Our target is a dual specificity protein phosphatase family protein from a Poribacteria bacterium, or possibly one domain of it: MDFITDHVAIGSRYDAQNLAELHRRGIGAVLNVAWDLDIAYAATGALVHPVEYHKVGLIDADGNEPTTLLAAVLMLYQLRARHERTLVHCHAGISRSTTVVTLYLSGHEGIPFSDALHRVQDKRPIVSPHPALVRLARGIGDWTTAIPLE

And here is the minibinder we start from: DDDDDDDEDDKAMYKGIKFLAKVLKRLHERFKEKSKKKKFSKEEAKEVAKYNKEFEEAAKKFDEAEDDEEEAKQVDKMQTIILDLLMIAMKAR

The two are predicted to dock like this:
């Protein structure tokens, strides 16, 4: 997994499954943005201090509702508010999680989506978001270019 | 839960809730600005006006809230309204 900021990381399904590594890295929250993927922490029966886990599932193609993508970004704001570090993941940490974190960073930093994507690419060179997700994210950004600066 | 409890995690969480509220208020202001240039149907304009009013009421209750649970409740309402407004705006394209 790679930290895009001090507070937000992108990773794969395997990063999300590795509770020991999540705890070692200080990650208290996990956001799954892959529609076709579930992570089960469940079966131990004795999760004393589980990660806070949420799913807002995206399709790695055209066909996502704009509200689903924005909901994922707003969930990331909420998890950041509750935890020092959050992992955002999909299957490989390449497309869907990249799209969500890029749109988050664009809004949070008040910078163009392309500039935010370059920052994500600098930290995680393998990222390559699906063009349909990029178009959706840019469309949302036209309505939601928020700068939560203080 | 004790108001004398000086837990830094709790303070960070409630700072984060106030931060999220600022984000949502900014998104709402941006939405209102962009809405002035958008042609909505009569039904869409009615829904937008209703949601704008509901957002402003929730934001006022957030600002007037005396405890963190009420703040969290109003932020949740504000977020739901923003999602509804976005859906209307993007479907009207």
């Amino acid at each position: 997994m790679d930290f895009i900021t001090d507070h937000v990381a992108i990773g794969s399904r395997y990063d999300a499954q590795n509770l020991a590594e999540l705890h070692r890295r200080g990650i208290g929250a996990v956001l799954n943005v892959a529609w076709d993927l579930d992570i089960a922490y469940a079966a131990t029966g004795a999760l004393v201090h589980p990660v806070e886990y949420h799913k807002v599932g995206l399709i790695d193609a055209d066909g996502n509702e704009p509200t689903t993508l924005l909901a994922a970004v707003l969930m990331l704001y909420q998890l950041r508010a509750r935890h020092e570090r959050t992992l955002v993941h999909c299957h490989a940490g390449i497309s869907r999680s990249t799209t969500v974190v890029t749109l988050y960073l664009s809004g949070h930093e008040g910078i163009p989506f392309s500039d935010a994507l370059h920052r994500v690419q600098d930290k995680r060179p393998i990222v390559s978001p699906h063009p349909a997700l990029v178009r959706l994210a840019r469309g949302i950004g036209d309505w939601t270019t928020a700068i939560p600066l203080e | 839960d004790d108001d004398d409890d000086d837990d830094e995690d709790d303070k960070a969480m409630y700072k984060g809730i106030k931060f999220l509220a600022k984000v949502l208020k900014r998104l709402h202001e941006r939405f209102k600005e962009k809405s002035k240039k958008k042609k909505f149907s009569k039904e869409e304009a009615k829904e937008v006006a209703k949601y704008n009013k509901e957002f402003e009421e929730a934001a006022k209750k957030f600002d007037e809230a005396e405890d963190d649970e009420e703040e969290a409740k109003q932020v949740d309402k504000m977020q739901t309204i923003i999602l509804d407004l976005l859906m209307i705006a993007m479907k009207a394209r």

The site is a largely helical, hydrophobic surface. The binder's first helix runs past the target's Leu74, Tyr77, Gln78 and Trp143, while its third helix lies against a patch including Pro66, Thr67, Leu70 and Ile140. All the structures and binding effects here come from calculation, with nothing measured. Each trial mutates the best binder so far, which I'll call the parent.

We begin with lysine 34 to arginine, in the first helix. When it is introduced, predicted binding improves. The lysine hydrogen-bonds to the backbone of the target's Asp142 and rests on Trp143. Arginine gives up that bond here but packs against both residues, perhaps helped by its broad, flat guanidinium group. We keep it.

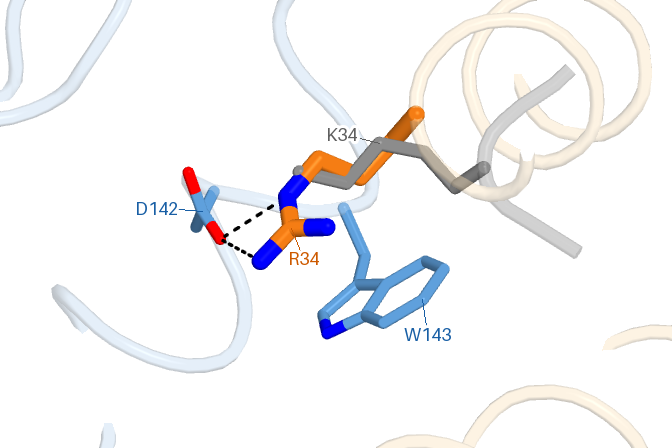
Lysine 34 to arginine beside Asp142 and Trp143, with the old side chain gray, the new one orange and target residues blue. Each close-up shows one of several predicted models, with close polar atoms joined by dashes; the text counts only contacts that most of the models share.

Should we change valine 23 to threonine, arginine 26 to lysine and arginine 93 to lysine together, modelled recognition deteriorates sharply. Thr23 still meets the target's Tyr77, but puts a hydroxyl where a methyl was. Position 26 loses its faint contacts, and loop position 93 has no steady partner either way. The binder's Leu24 and Met90 also slip off Leu74 and Ile140. We can't single out one mutation, and the parent stays.

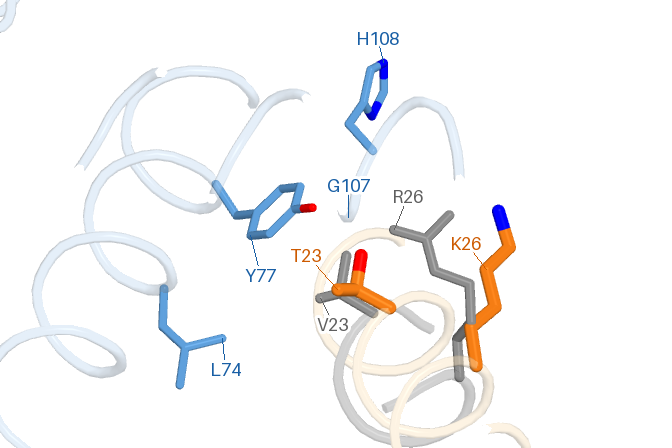
Arginine 26 to lysine and valine 23 to threonine, with the target's Leu74, Tyr77, Gly107 and His108.

Applied to the parent, arginine 26 to glutamate, phenylalanine 31 to alanine and methionine 90 to tyrosine strongly disfavor predicted binding. No reliable arrangement of the complex emerges. The set reverses a peripheral charge, removes a ring from the target's Trp143, and puts a rigid ring where methionine fits against Pro66, Gly139 and Ile140. Any of these could matter.

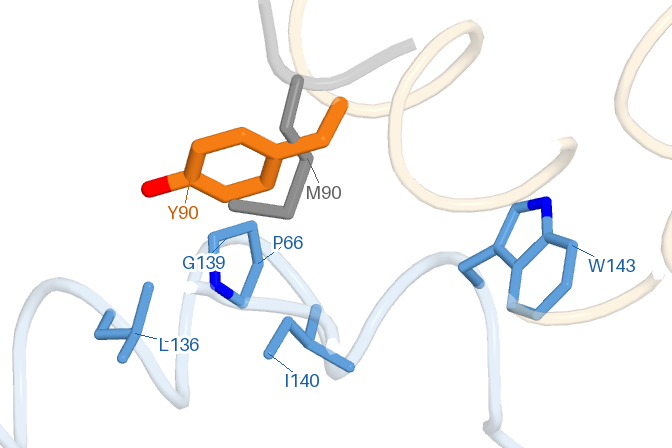
Methionine 90 to tyrosine, with the target's Pro66, Leu136, Gly139, Ile140 and Trp143.

Now compare leucine 83 to isoleucine, in the third helix, with the parent: a large computed advantage to the parent. Leucine reaches the target's Thr67 and Leu70, isoleucine only Thr67. The binder's Met87 picks up Pro66, but Leu86 loses it, and Leu24 leaves Leu74. Moving the branch toward the backbone seems to upset the fit.

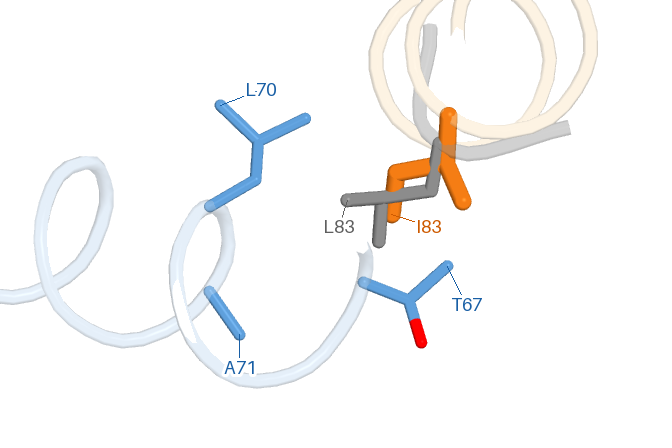
Leucine 83 to isoleucine, with the target's Thr67, Leu70 and Ala71.

Next we look at alanine 89 to tryptophan, further along that helix. The prediction is reduced binding. Both side chains touch the target's Trp143. New contacts appear along the first helix, but the binder's Arg30 loses Thr144 and its Lys38 loses Trp143. The big ring may be crowding this end of the interface.

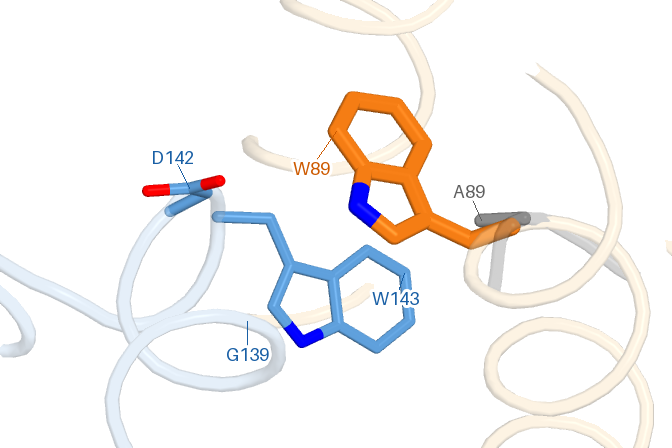
Alanine 89 to tryptophan, with the target's Gly139, Asp142 and Trp143.

Lysine 38 to methionine, in a binder loop, is expected to lower affinity greatly. Methionine still lies on the target's Trp143, and the binder's Arg34 gains a hydrogen bond to the Asp142 backbone, so the contacts don't explain this. Lysine's positive charge may be useful near an aromatic ring and an aspartate.

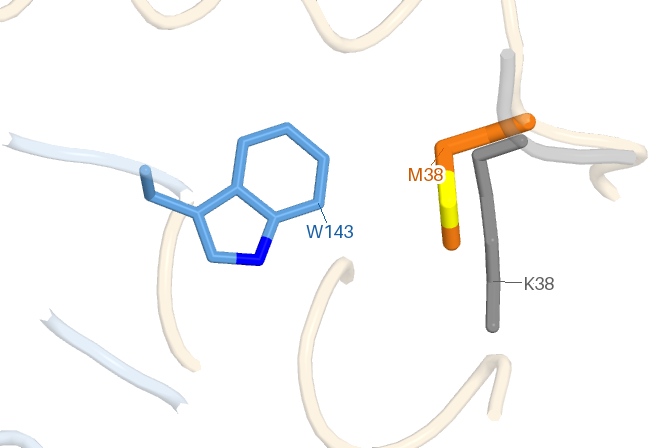
Lysine 38 to methionine, next to the target's Trp143.

When leucine 86 to phenylalanine is introduced into the third helix, predicted binding is essentially unchanged. The ring keeps the target's Leu70 and Trp143, trading Pro66 and Ile140 for Thr144. The binder's Leu83 shifts from Thr67 toward Ala71 and Leu74, and Met90 loses Ile140. Gains and losses apparently cancel, so we stay with leucine.

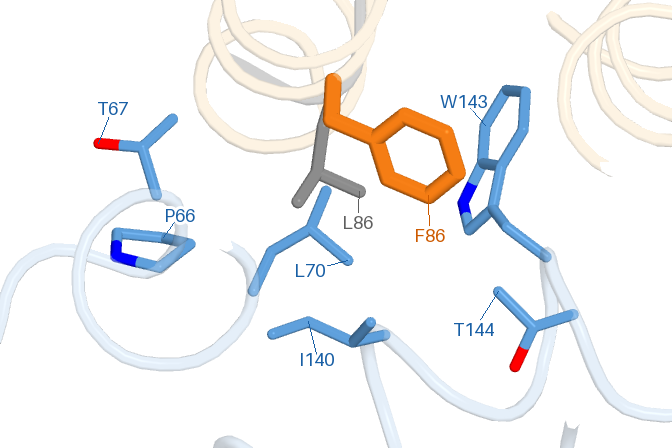
Leucine 86 to phenylalanine, with the target's Pro66, Thr67, Leu70, Ile140, Trp143 and Thr144.

If we mutate alanine 89 to valine, modelled recognition improves. Valine maintains the contact with the target's Trp143, though the binder's Leu86 lets go of that ring. Its Arg34 gains the Asp142 backbone hydrogen bond, and Phe19 reaches His108. Valine plausibly fills more space than alanine without tryptophan's crowding. This is our new parent.

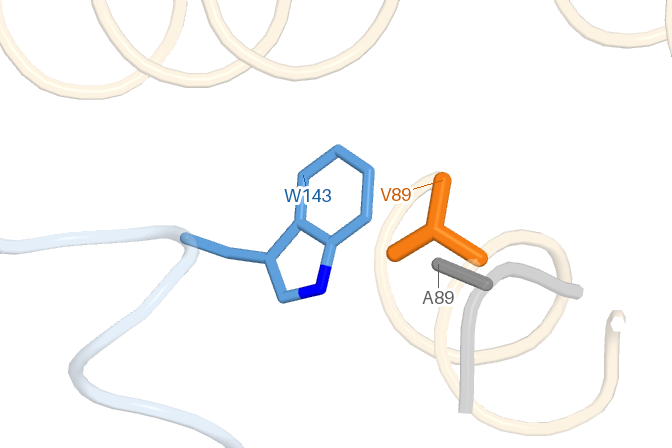
Alanine 89 to valine, against the target's Trp143.

Applied to that parent, valine 89 to glycine heavily disfavors computed binding. Glycine only grazes the target's Trp143, and although the binder's Leu86 returns to the ring, Arg34 stops packing against Asp142. Glycine also tends to loosen helices. Taken together, the residues tried here suggest a need for a small hydrophobic side chain.

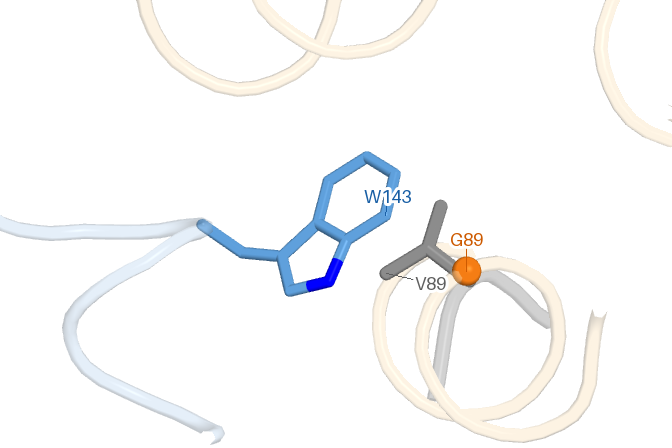
Valine 89 to glycine, beside the target's Trp143.

Set leucine 24 to arginine against the parent, and the predicted advantage goes to the parent by far. This first-helix leucine only brushes the target's Leu74, yet with arginine the variant finds no dependable placement. A long, charged side chain is probably hard to accommodate beside that hydrophobic surface.

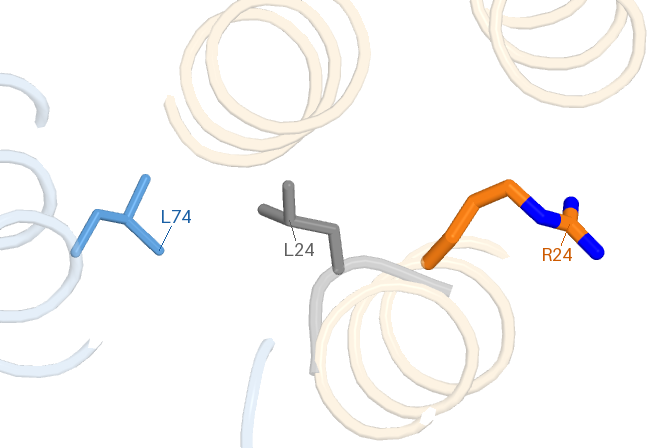
Leucine 24 to arginine near the target's Leu74, overlaid on the parent's pose.

Let's look at glutamine 79 to phenylalanine, in the third helix. The calculation calls for much weaker binding. Glutamine packs against the target's Leu74 and hydrogen-bonds to Gln78. Phenylalanine keeps Leu74 and adds Ala71 but cannot make that bond, and the binder's Phe19 leaves His108. Extra hydrophobic contact seems a poor substitute for the polar partner.

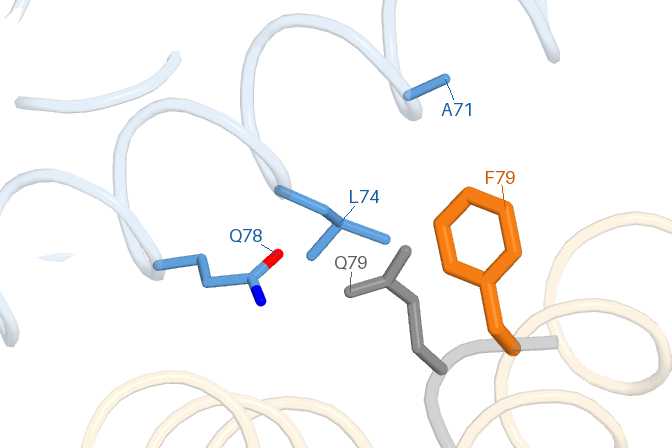
Glutamine 79 to phenylalanine, with the target's Ala71, Leu74 and Gln78.

Combining tyrosine 14 to glutamate, phenylalanine 31 to leucine and glutamine 79 to phenylalanine is expected to lower affinity steeply. There is no trustworthy pose to read. In the parent, Tyr14 skims the target's Arg80 and Ala81, while Phe31 lies on Trp143. Since Phe79 is already costly alone, we learn little about the other two.

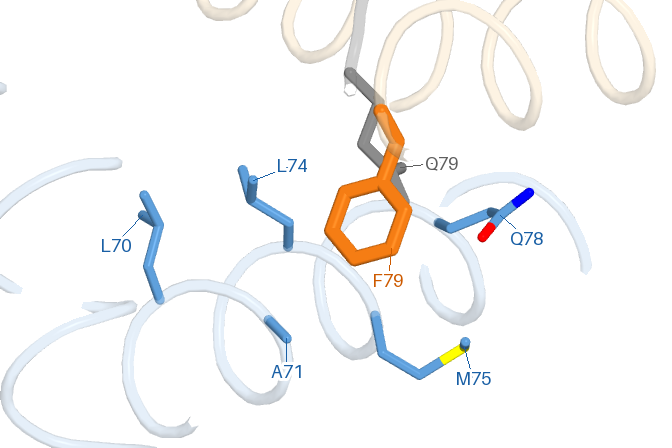
Glutamine 79 to phenylalanine, with the target's Leu70, Ala71, Leu74, Met75 and Gln78.

When alanine 12 to lysine, leucine 20 to phenylalanine and methionine 87 to alanine go in together, predicted binding improves. In the first helix, Leu20 meets only the target's Gln78, whereas Phe20 spans Leu74, Tyr77 and Gln78. Ala87 largely withdraws from Thr67, and loop position 12 still has no steady contact. The binder shifts, with Phe19 leaving His108 and Arg30 leaving Thr144 and Thr145. The wider aromatic packing is an attractive explanation, but the credit belongs to the set, and we carry all three forward.

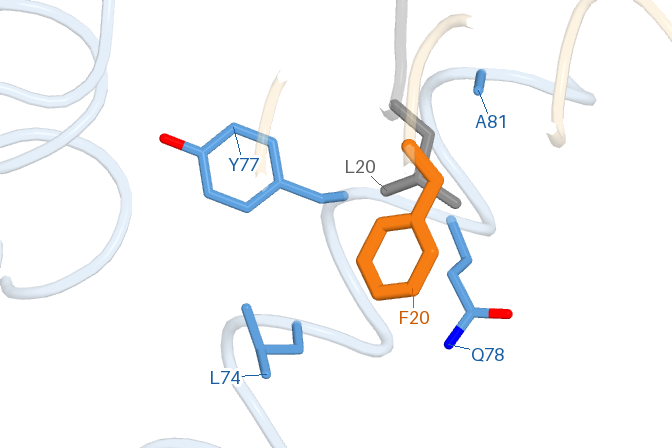
Leucine 20 to phenylalanine, with the target's Leu74, Tyr77, Gln78 and Ala81.

Should we mutate glycine 16 to alanine, in the first helix, modelled recognition continues about the same. The added methyl firms up a faint contact with the target's Ala81, and the binder's Arg30 regains Thr144 and Thr145. These contacts apparently add little, so glycine stays.

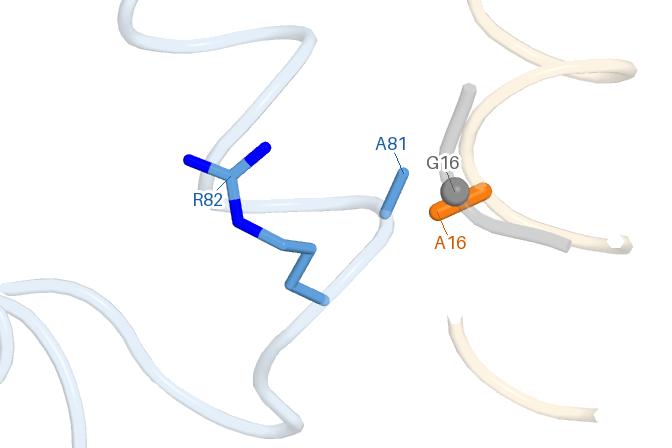
Glycine 16 to alanine, near the target's Ala81 and Arg82.

Applied to the parent, arginine 30 to lysine, also in the first helix, is roughly neutral for predicted binding. Arginine rests on the target's Ala146, while lysine merely skims Trp143 and Thr145. Either long, positive side chain seems acceptable here, and we retain arginine.

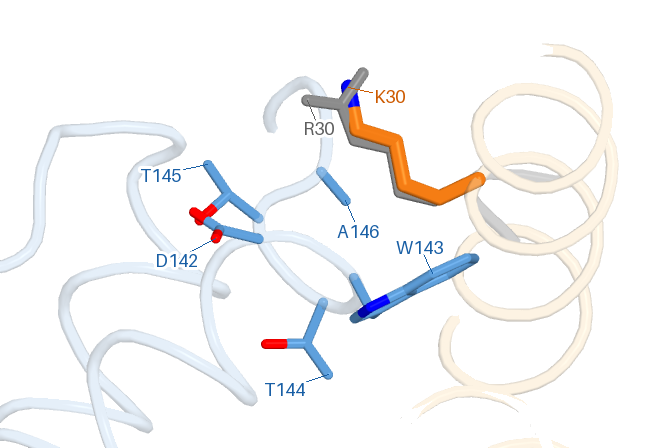
Arginine 30 to lysine, alongside the target's residues Asp142 through Ala146.

Now weigh leucine 24 to tryptophan, arginine 30 to leucine and leucine 83 to tyrosine against the parent: a large computed advantage to the parent. The variant has no convincing pose. In the parent, Leu24 meets the target's Leu74, Arg30 meets Ala146, and Leu83 fits against Thr67, Leu70 and Ala71. Two bulky rings could overfill the interface, though the lost charge may also count.

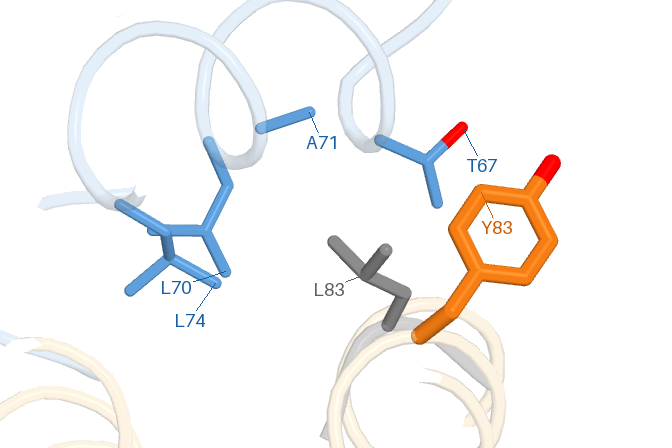
Leucine 83 to tyrosine, overlaid on the parent's pose, with the target's Thr67, Leu70, Ala71 and Leu74.

The best design therefore carries Lys12, Phe20, Arg34, Ala87 and Val89. It is predicted to bind far better than the start, with a confidently modelled interface: DDDDDDDEDDKKMYKGIKFFAKVLKRLHERFKERSKKKKFSKEEAKEVAKYNKEFEEAAKKFDEAEDDEEEAKQVDKMQTIILDLLAIVMKAR

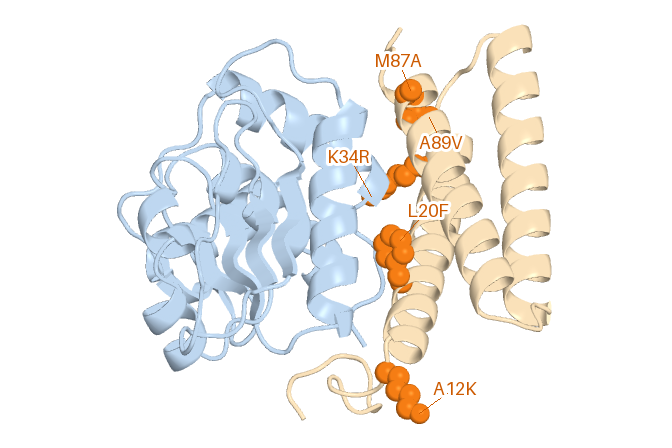
The whole final complex, with the target pale blue, the binder pale orange and side chains that differ from the start as orange spheres.

So what does this target want? The predictions favor hydrophobic packing from both contacting helices. In the first, the binder's Phe19, Phe20, Val23 and Leu24 cover the target's surface around Leu74 and Tyr77, while Leu27 meets Thr144 and Ile147. In the third, Leu83, Leu86 and Met90 cover the patch around Pro66, Leu70 and Ile140, with phenylalanine tolerated at 86 and polar Gln79 preferred nearby.

Around the target's Trp143, they favor Phe31, the positive side chains Arg34 and Lys38, and a compact valine at 89. They argue against arginine at 24, methionine at 38, phenylalanine at 79, isoleucine at 83, and either glycine or tryptophan at 89.